The target is the chromosomal replication initiator DnaA C-terminal domain-containing protein from Sphingobium.

Target sequence, whose residues carry no prefix: MVERKQYCRQCEARVTLTEASRCASRFCKVKQDWPVTSARYTSPELLAVVANAELVICRLIFRAADGSSDKVAAIRGSSTARGLCDIRMAIIHEAKRLEYSYHKIARAMNRAHPTVMHGHRISRRLYVDDADFRARCDALSVEAA

Starting antibody Fv, with heavy (H:) and light (L:) chains each numbered sequentially: VH: EVQLVESGGGLIQPGGSLRLSCAASGFTFSRYEMSWVRQAPGKGLEWVSVIYRTKSTYYADSVKGRFTISRDNSKNTLYLQMNSLRAEDTAVYYCARQPYYFGMDVWGQGTTVTVSS VL: DIQLTQSPSFLSASVGDRVTITCRASQGIDFDLAWYQQKPGKAPKLLIYAASKLASGVPSRFSGSGSGTEFTLTISSLQPEDFATYYCLHSGNESTFGLGTKVEIK

Folding the sequences together gives this model.
């Protein structure tokens, strides 16, 4: 998908969201005006900046999406398709395994805090009971060297 | 074969220090939480400490401030540094592998620590 | 702090008996409870994890049930090799064992 340009007063130019993500100013209008819930993010770094979210959690989202910005938007969107719900639960599970708070996960996932808590509770049961779900979680895992 | 072997136990005077080691083999050590559990003579099991694969650590209140759990993933080895030892620390010390949610599924045979004047 | 109250502390039984051991948590712990068997001079052996899941190699006469605050370990027909001490375990960030239930020959 081709990124559209918007005028940014801090950059004094028309820039894409990707270009604006490199702007040092936290008050960059292109970053501030991009609606988080409808945006197509091209990298986890961009998502982390625009959503004010933990980079590690954003990387989990992109890994679960196989790098597809359309799938990242679907994961952060409202669809209740089972495949997306399973993916969301795997991301939540692995972010909690890394000891991130529900608040930080909710921000990165574009979800309400109670929804993340509920998803985590279900994901714990699935991790124990469902070998396919467990394999998905383990594939998302970030390991220390 | 998944195996854990503890070492470093012995007789020590109160106030002394010991370092326990647990050599792991047969599995990807860096992917597991690892724990120490102890059992005083004739008593039940007492959890001592855990180290997560993130290297976050937690301790039982009875050892907090005196014991330090650590791991060296390059050597597949878990450690427990025990300082300011007391008579009540006398126990068999087990290391255990703790897969996430699956309980402590593999245990070593233990190493005995005796704290006595 | 989570406390586990295990009962009974001591149980005398015959081969073939149905044995039930309980573990009560001071707070809700969902399904985060495991059961262990320990024989003298040996390391503990995992029997049940996640409240009700049978560990690999454990005979089907062992079963676990419960959630929240009350959990049971059941041995449907006690065998000679089942005379041992049994412990429940809760594993959160910190872990806690119950005090144990010793099962002896009547």
């Amino acid at each position: 998908m081709v990124e559209r340009k918007q005028y940014c007063r801090q950059c004094e130019a028309r820039v894409t969201l990707t270009e604006a993500s490199r702007c040092a100013s936290r008050f960059c209008k292109v970053k501030q005006d991009w609606p988080v819930t409808s945006a197509r993010y091209t990298s986890p770094e961009l998502l982390a900046v625009v959503a004010n979210a933990e980079l590690v959690i954003c990387r989990l989202i992109f890994r679960a999406a196989d790098g597809s910005s359309d799938k990242v938007a679907a994961i952060r969107g409202s669809s209740t398709a089972r495949g997306l719900c399973d993916i969301r639960m795997a991301i939540i599970h692995e972010a909690k395994r890394l000891e991130y708070s529900y608040h930080k996960i909710a921000r990165a996932m574009n979800r309400a805090h109670p929804t993340v808590m509920h998803g985590h509770r279900i994901s714990r049961r699935l991790y124990v009971d469902d070998a396919d779900f467990r394999a998905r979680c383990d594939a998302l895992s970030v390991e220390a060297a | 074969e998944v195996q854990l072997v503890e070492s470093g136990g012995g007789l020590i005077q109160p106030g002394g220090s010991l370092r326990l080691s647990c050599a792991a083999s047969g599995f990807t050590f860096s992917r597991y939480e690892m724990s120490w559990v102890r059992q005083a003579p004739g008593k039940g099991l007492e959890w001592v400490s855990v180290i997560y694969r993130t290297k976050s650590t937690y301790y039982a209140d009875s050892v907090k401030g005196r014991f330090t759990i650590s791991r060296d993933n390059s050597k597949n080895t878990l450690y427990l540094q025990m300082n300011s030892l007391r008579a009540e620390d006398t126990a068999v010390y087990y290391c255990a592998r703790q897969p996430y949610y699956f309980g402590m599924d593999v245990w070593g045979q233990g190493t005995t620590v005796t704290v006595s004047s | 702090d989570i406390q586990l109250t295990q009962s009974p502390s001591f149980l005398s039984a015959s081969v073939g008996d149905r044995v039930t051991i309980t573990c009560r948590a001071s707070q809700g712990i969902d399904f985060d409870l495991a059961w262990y068997q320990q024989k003298p001079g040996k390391a503990p052996k995992l029997l049940i994890y996640a409240a009700s899941k049978l560990a690999s190699g454990v005979p089907s006469r062992f079963s676990g049930s419960g959630s929240g605050t009350e959990f049971t370990l059941t041995i449907s027909s006690l065998q000679p090799e089942d005379f041992a001490t049994y412990y429940c375990l809760h594993s959160g960030n910190e872990s806690t064992f119950g005090l144990g239930t010793k099962v002896e020959i009547k």

Every structure and binding outcome here is a computed prediction, not a measurement.

## Round 1: L:Phe31

We begin with L:F31T, which is predicted to weaken binding greatly. In the starting design, our current lead, the phenylalanine lies against Arg124, Arg125 and Val128 on a target helix. With threonine, the antibody has no reliable placement. A small polar side chain probably cannot cover the valine and the arginine stems as the ring does.

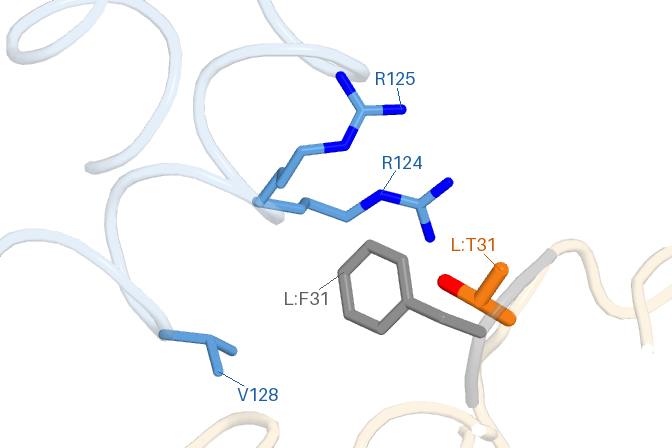
L:F31T beside Arg124, Arg125 and Val128, with the old side chain gray, the new one orange and target residues blue. Each close-up shows one of several predicted models, with close polar atoms joined by dashes; the text goes by what most predictions agree on, which may be fewer bonds.

## Round 2: Across the heavy loops

Next come H:R31K, H:T54L, H:S56N and H:Y101H, and predicted affinity is about the same. H:Lys31 loses the salt bridge to Glu143. H:Leu54 still touches Leu98 but drops the hydrogen bond to Glu99, while H:Asn56 keeps its own. H:His101 hydrogen-bonds to His93 instead of Arg124, and H:Glu33 gains a salt bridge to Arg97. Gains and losses may cancel, and we keep the current lead.

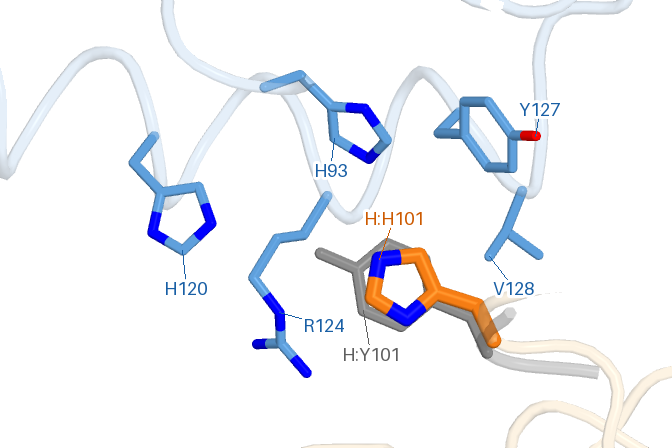
H:Y101H among His93, His120, Arg124, Tyr127 and Val128.

## Round 3: H:Tyr100 and the light chain

Together, H:Y100V, L:F31Y, L:D32E and L:K53R come out far behind in the prediction. In the current lead, H:Tyr100 rests on His93 and Arg97, while L:Asp32 pairs with Arg124 and L:Lys53 with Asp129, around the patch under L:Phe31. The light swaps are conservative, which makes the lost heavy-chain ring a suspect, but the complex is too uncertain to assign blame.

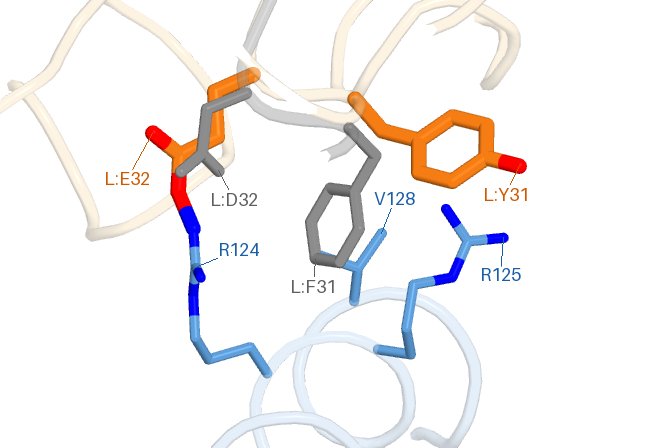
L:F31Y and L:D32E near Arg124, Arg125 and Val128.

## Round 4: H:Thr54

H:T54R alone is expected to reduce affinity. Threonine sits against Leu98 and hydrogen-bonds to Glu99. You might expect arginine to suit that glutamate, yet no dependable arrangement emerges. Perhaps it is too long for this spot.

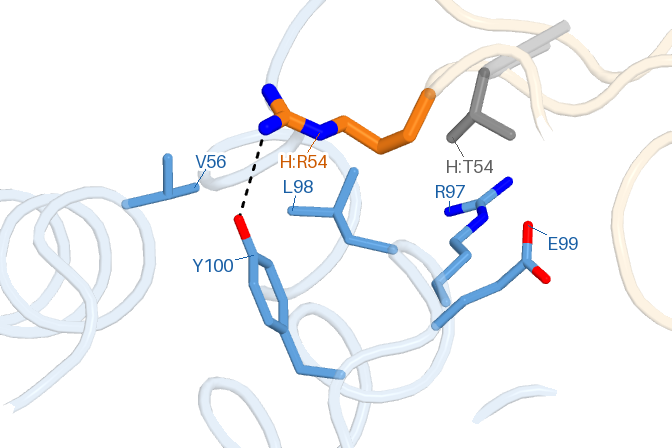
H:T54R with Arg97, Leu98 and Glu99.

## Round 5: H:Ser30 and L:Asp32

With H:S30M and L:D32Q, predicted affinity hardly moves. The serine only grazes Glu143, and methionine finds no lasting partner. L:Gln32 replaces the salt bridge to Arg124 with a hydrogen bond, and H:Tyr101 gains one to His93. A neutral polar partner for Arg124 seems tolerable here, but neither swap is kept.

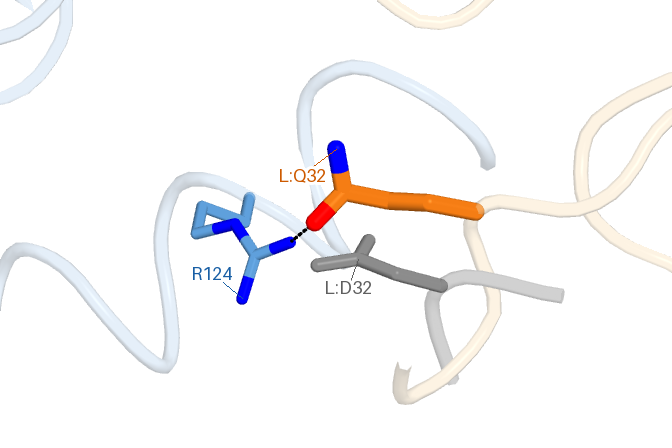
L:D32Q next to Arg124.

## Round 6: Heavy loops and L:Ala50

Now take H:S30N, H:R53S, H:Y58K and L:A50T. Predicted affinity is far lower. In the current lead, H:Arg53 reaches Glu94, Arg97 and Ser141, H:Tyr58 hydrogen-bonds to Glu99, and L:Ala50 touches Val128. Serine probably cannot match the arginine's reach, but without a trustworthy structure we cannot separate the swaps.

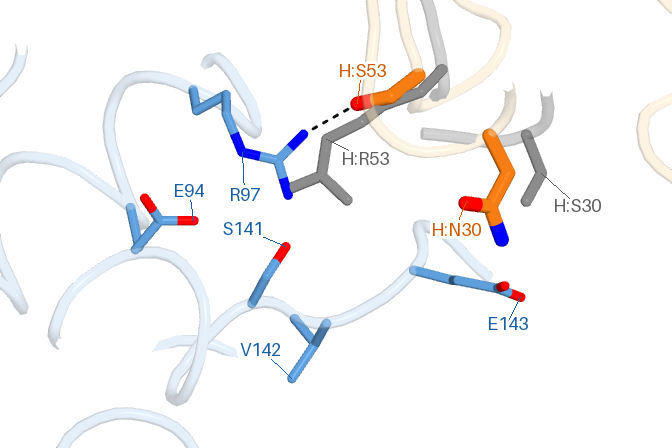
H:R53S and H:S30N with Glu94, Arg97, Ser141 and Glu143.

## Round 7: Two aromatic positions

The pair H:Y100N and L:F31Y is predicted to weaken binding sharply, and the new contacts are unresolved. Asparagine removes the ring lying on His93 and Arg97, while tyrosine adds a hydroxyl at the Val128 patch. Both positions also change in round 3, so either could be responsible.

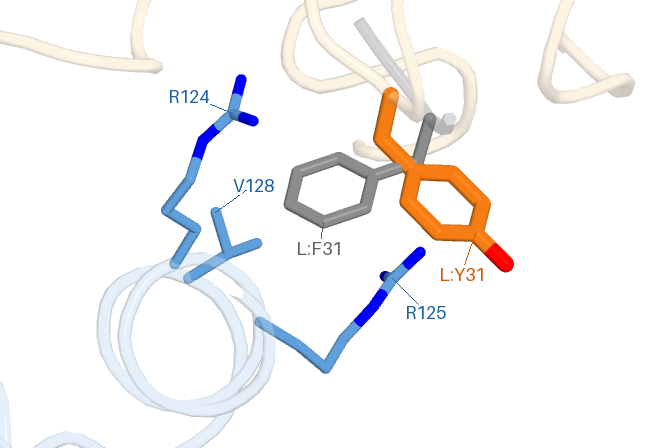
L:F31Y beside Arg124, Arg125 and Val128.

## Round 8: Two new charges

H:S56K with L:F31E comes out far behind in the prediction, with no settled position on the target. These swaps replace a hydrogen-bond partner of Glu99 and the ring over Arg124, Arg125 and Val128. Both charges look complementary, but round 1 suggests that losing the ring could be enough to explain the drop.

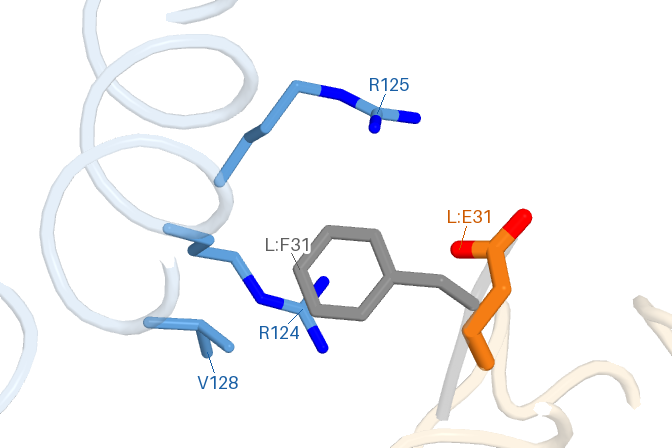
L:F31E with Arg124, Arg125 and Val128.

## Round 9: Loops on both chains

Combining H:R53L, H:Q98L, L:D30E and L:E94Y leaves predicted affinity roughly level. H:Leu53 gives up the arginine's contacts and leans on Ala144, while L:Glu30 preserves the salt bridge to Arg124. The other swapped positions have no stable contact before or after. New hydrogen bonds may compensate: H:Lys55 and H:Asn73 reach the target's C-terminal backbone, and H:Tyr101 reaches His93. The current lead stands.

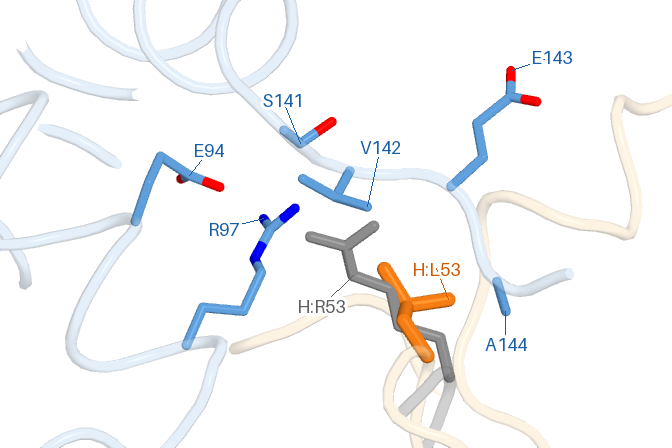
H:R53L among Glu94, Arg97, Ser141 and Ala144.

## Round 10: H:Arg31

On its own, H:R31K is expected to leave affinity essentially unchanged. Arginine lies against Glu143 and forms a salt bridge, whereas lysine merely brushes it. That bridge apparently contributes little, and the swap is not adopted.

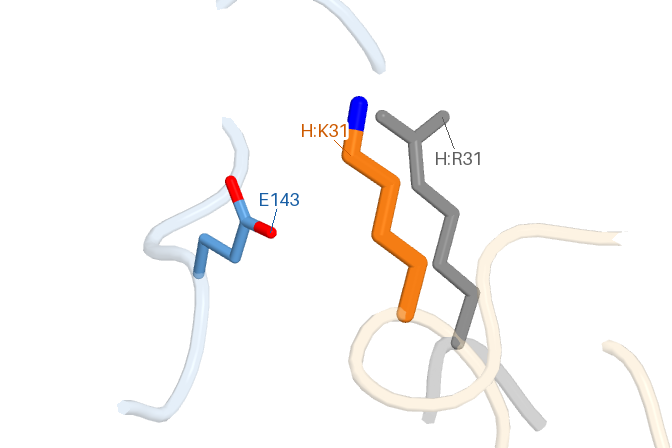
H:R31K beside Glu143.

## Round 11: H:Arg53 and companions

H:R31K returns with H:R53F, L:D30E and L:N93D, and the prediction is close to a tie. The Glu143 bridge goes again, and H:Phe53 trades polar bonds for packing against Arg97 and Leu98. L:Glu30 holds Arg124 and also touches Arg121, while L:Asp93 has no steady partner. As in round 9, a hydrophobic replacement for H:Arg53 seems acceptable. We stay with the starting design.

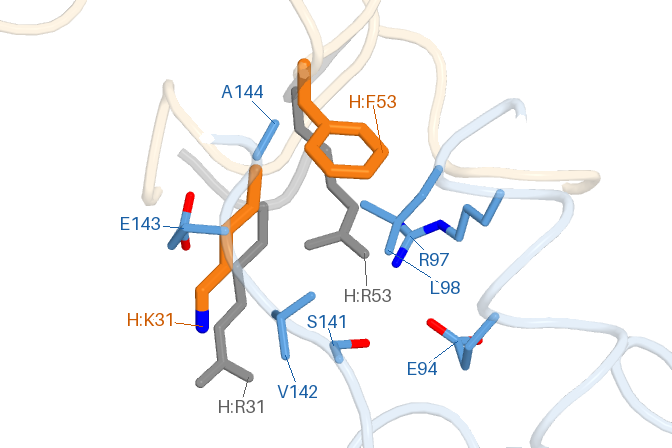
H:R53F and H:R31K near Arg97, Leu98 and Glu143.

## Round 12: Redistributing rings

H:R53Y, H:S56F, H:Y101R and L:D30Y are expected to reduce affinity severely. No convincing complex forms, so we reason from the old contacts. Arg124 loses an acidic partner in L:Asp30, and its neighbor H:Tyr101 becomes positive, which may cause repulsion. H:Phe56 also lacks the hydroxyl that bonds to Glu99.

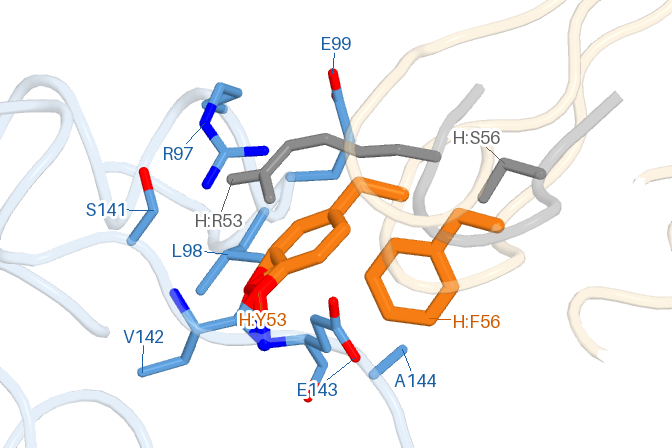
H:R53Y and H:S56F with Arg97, Leu98, Glu99 and Ser141.

## Round 13: Two asparagines

H:T54N and H:Y58N come out ahead in the prediction. Both positions lose their hydrogen bonds to Glu99, although H:Asn54 keeps Leu98 and adds Glu143. H:Arg53 shifts from Glu94, Arg97 and Ser141 to Asp138, and H:Glu33 gains a salt bridge to Arg97. These exchanges do not clearly explain the gain, and neither swap is isolated. This variant becomes the current lead.

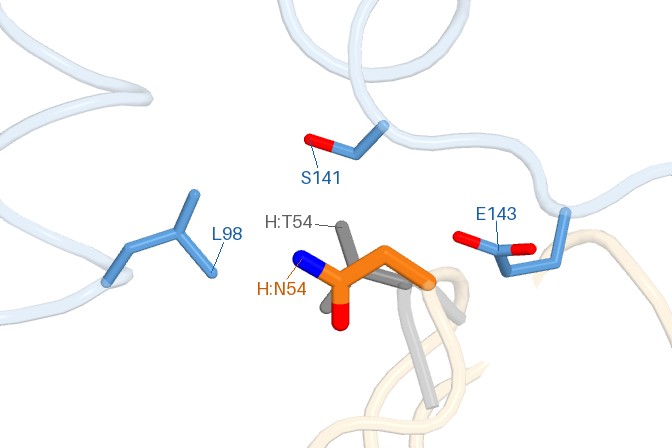
H:T54N with Leu98, Ser141 and Glu143, the old binder laid onto the new pose.

## Round 14: Two swaps per chain

On that background we make H:N54T, H:Y101E, L:A50Q and L:K53R, and predicted affinity is higher. H:Glu101 still lies against Arg124 and Tyr127, but now forms a salt bridge with Arg124 and a hydrogen bond with His93. Where alanine only skims Val128, L:Gln50 rests on it and hydrogen-bonds to Arg125 and the Arg124 backbone. L:Asp30 also gains a salt bridge to Arg121.

L:Arg53 keeps the Asp129 bridge, though it leaves Val128 and approaches the positive Arg125. The restored H:Thr54 only grazes Leu98 and Ala144, and H:Arg53 returns from Asp138 to Ser141. Better pairing with the arginine-rich helix plausibly explains the gain, and all four swaps enter the current lead.

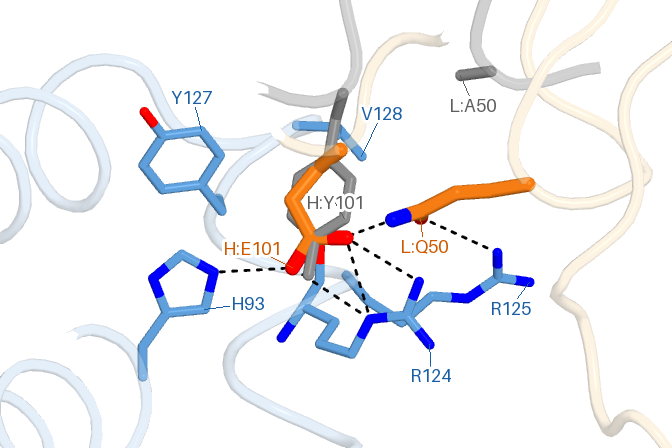
H:Y101E and L:A50Q with His93, Arg124, Arg125, Tyr127 and Val128.

## Round 15: H:Tyr52

The single swap H:Y52K is predicted to strengthen binding. Tyrosine scarcely reaches Glu99, whereas the flexible, positive lysine forms a salt bridge with this loop residue. That appears to outweigh the loss of the bridge between H:Glu33 and Arg97, and we carry the swap forward.

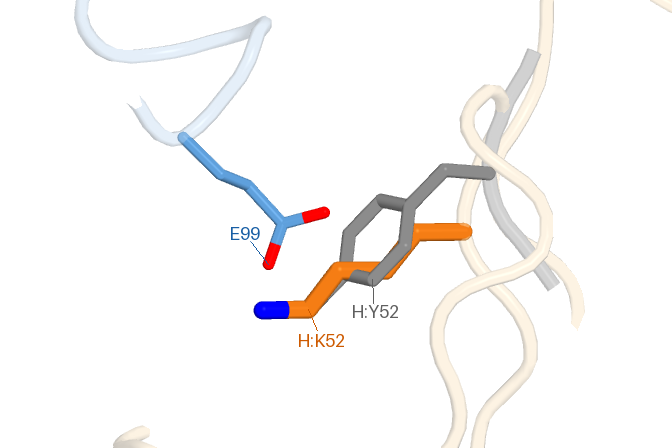
H:Y52K next to Glu99.

## Round 16: Charges and tyrosines

With H:R53D, H:Y100Q, L:Y49I and L:Q50E, predicted affinity is much lower, and the new interface cannot be read reliably. H:Arg53 now pairs with Glu143, which aspartate could repel. The tyrosine swaps take rings away from His93, Arg97 and Val128, and L:Glu50 lacks the amide that can donate a hydrogen bond to the Arg124 backbone. Any of these may contribute, and none is kept.

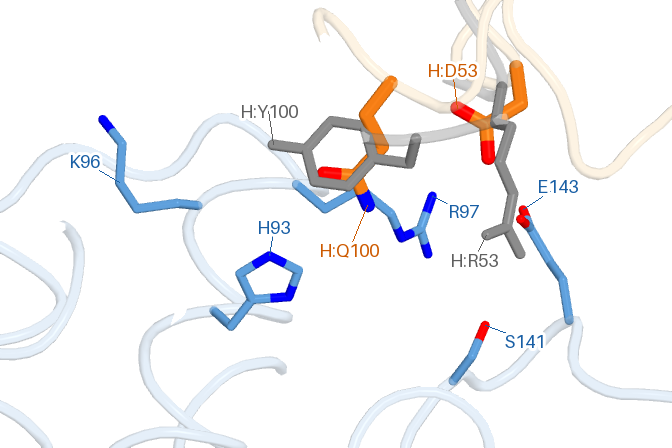
H:Y100Q and H:R53D near His93, Arg97, Ser141 and Glu143, the variant laid onto the earlier design's pose.

## What this target wants

The best design comes from round 15. It carries H:Y52K, H:Y58N, H:Y101E, L:A50Q and L:K53R, has a confidently modelled interface, and comes out far ahead of the start in the prediction.

Its sequence: VH: EVQLVESGGGLIQPGGSLRLSCAASGFTFSRYEMSWVRQAPGKGLEWVSVIKRTKSTNYADSVKGRFTISRDNSKNTLYLQMNSLRAEDTAVYYCARQPYEFGMDVWGQGTTVTVSS VL: DIQLTQSPSFLSASVGDRVTITCRASQGIDFDLAWYQQKPGKAPKLLIYQASRLASGVPSRFSGSGSGTEFTLTISSLQPEDFATYYCLHSGNESTFGLGTKVEIK

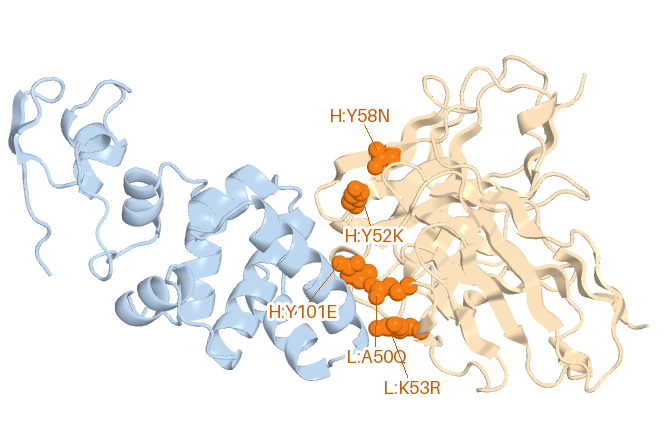
The final complex, target pale blue and binder pale orange, with side chains that differ from the start as orange spheres.

Along the target's arginine-rich helix, the predictions favor acidic and polar partners: L:Asp30 for Arg121, L:Asp32 and H:Glu101 for Arg124, and L:Gln50 for Arg125. Opposite the target's acids they favor positive side chains, most clearly H:Lys52 at Glu99, with L:Arg53 at Asp129 and H:Arg53 at Glu143. The small hydroxyl side chains of H:Thr54 and H:Ser56 also serve Glu99.

They favor keeping aromatic rings as well. The evidence is most direct for L:Phe31, while H:Tyr100 and L:Tyr49 change only alongside other residues. H:Phe102, against Tyr127, Val128 and Arg134, is untested.

The predictions argue against shrinking L:Phe31, putting arginine in place of H:Thr54 and, less certainly, adding positive charge beside Arg124. Matching charges appears to help where the side chain fits and the surrounding packing survives.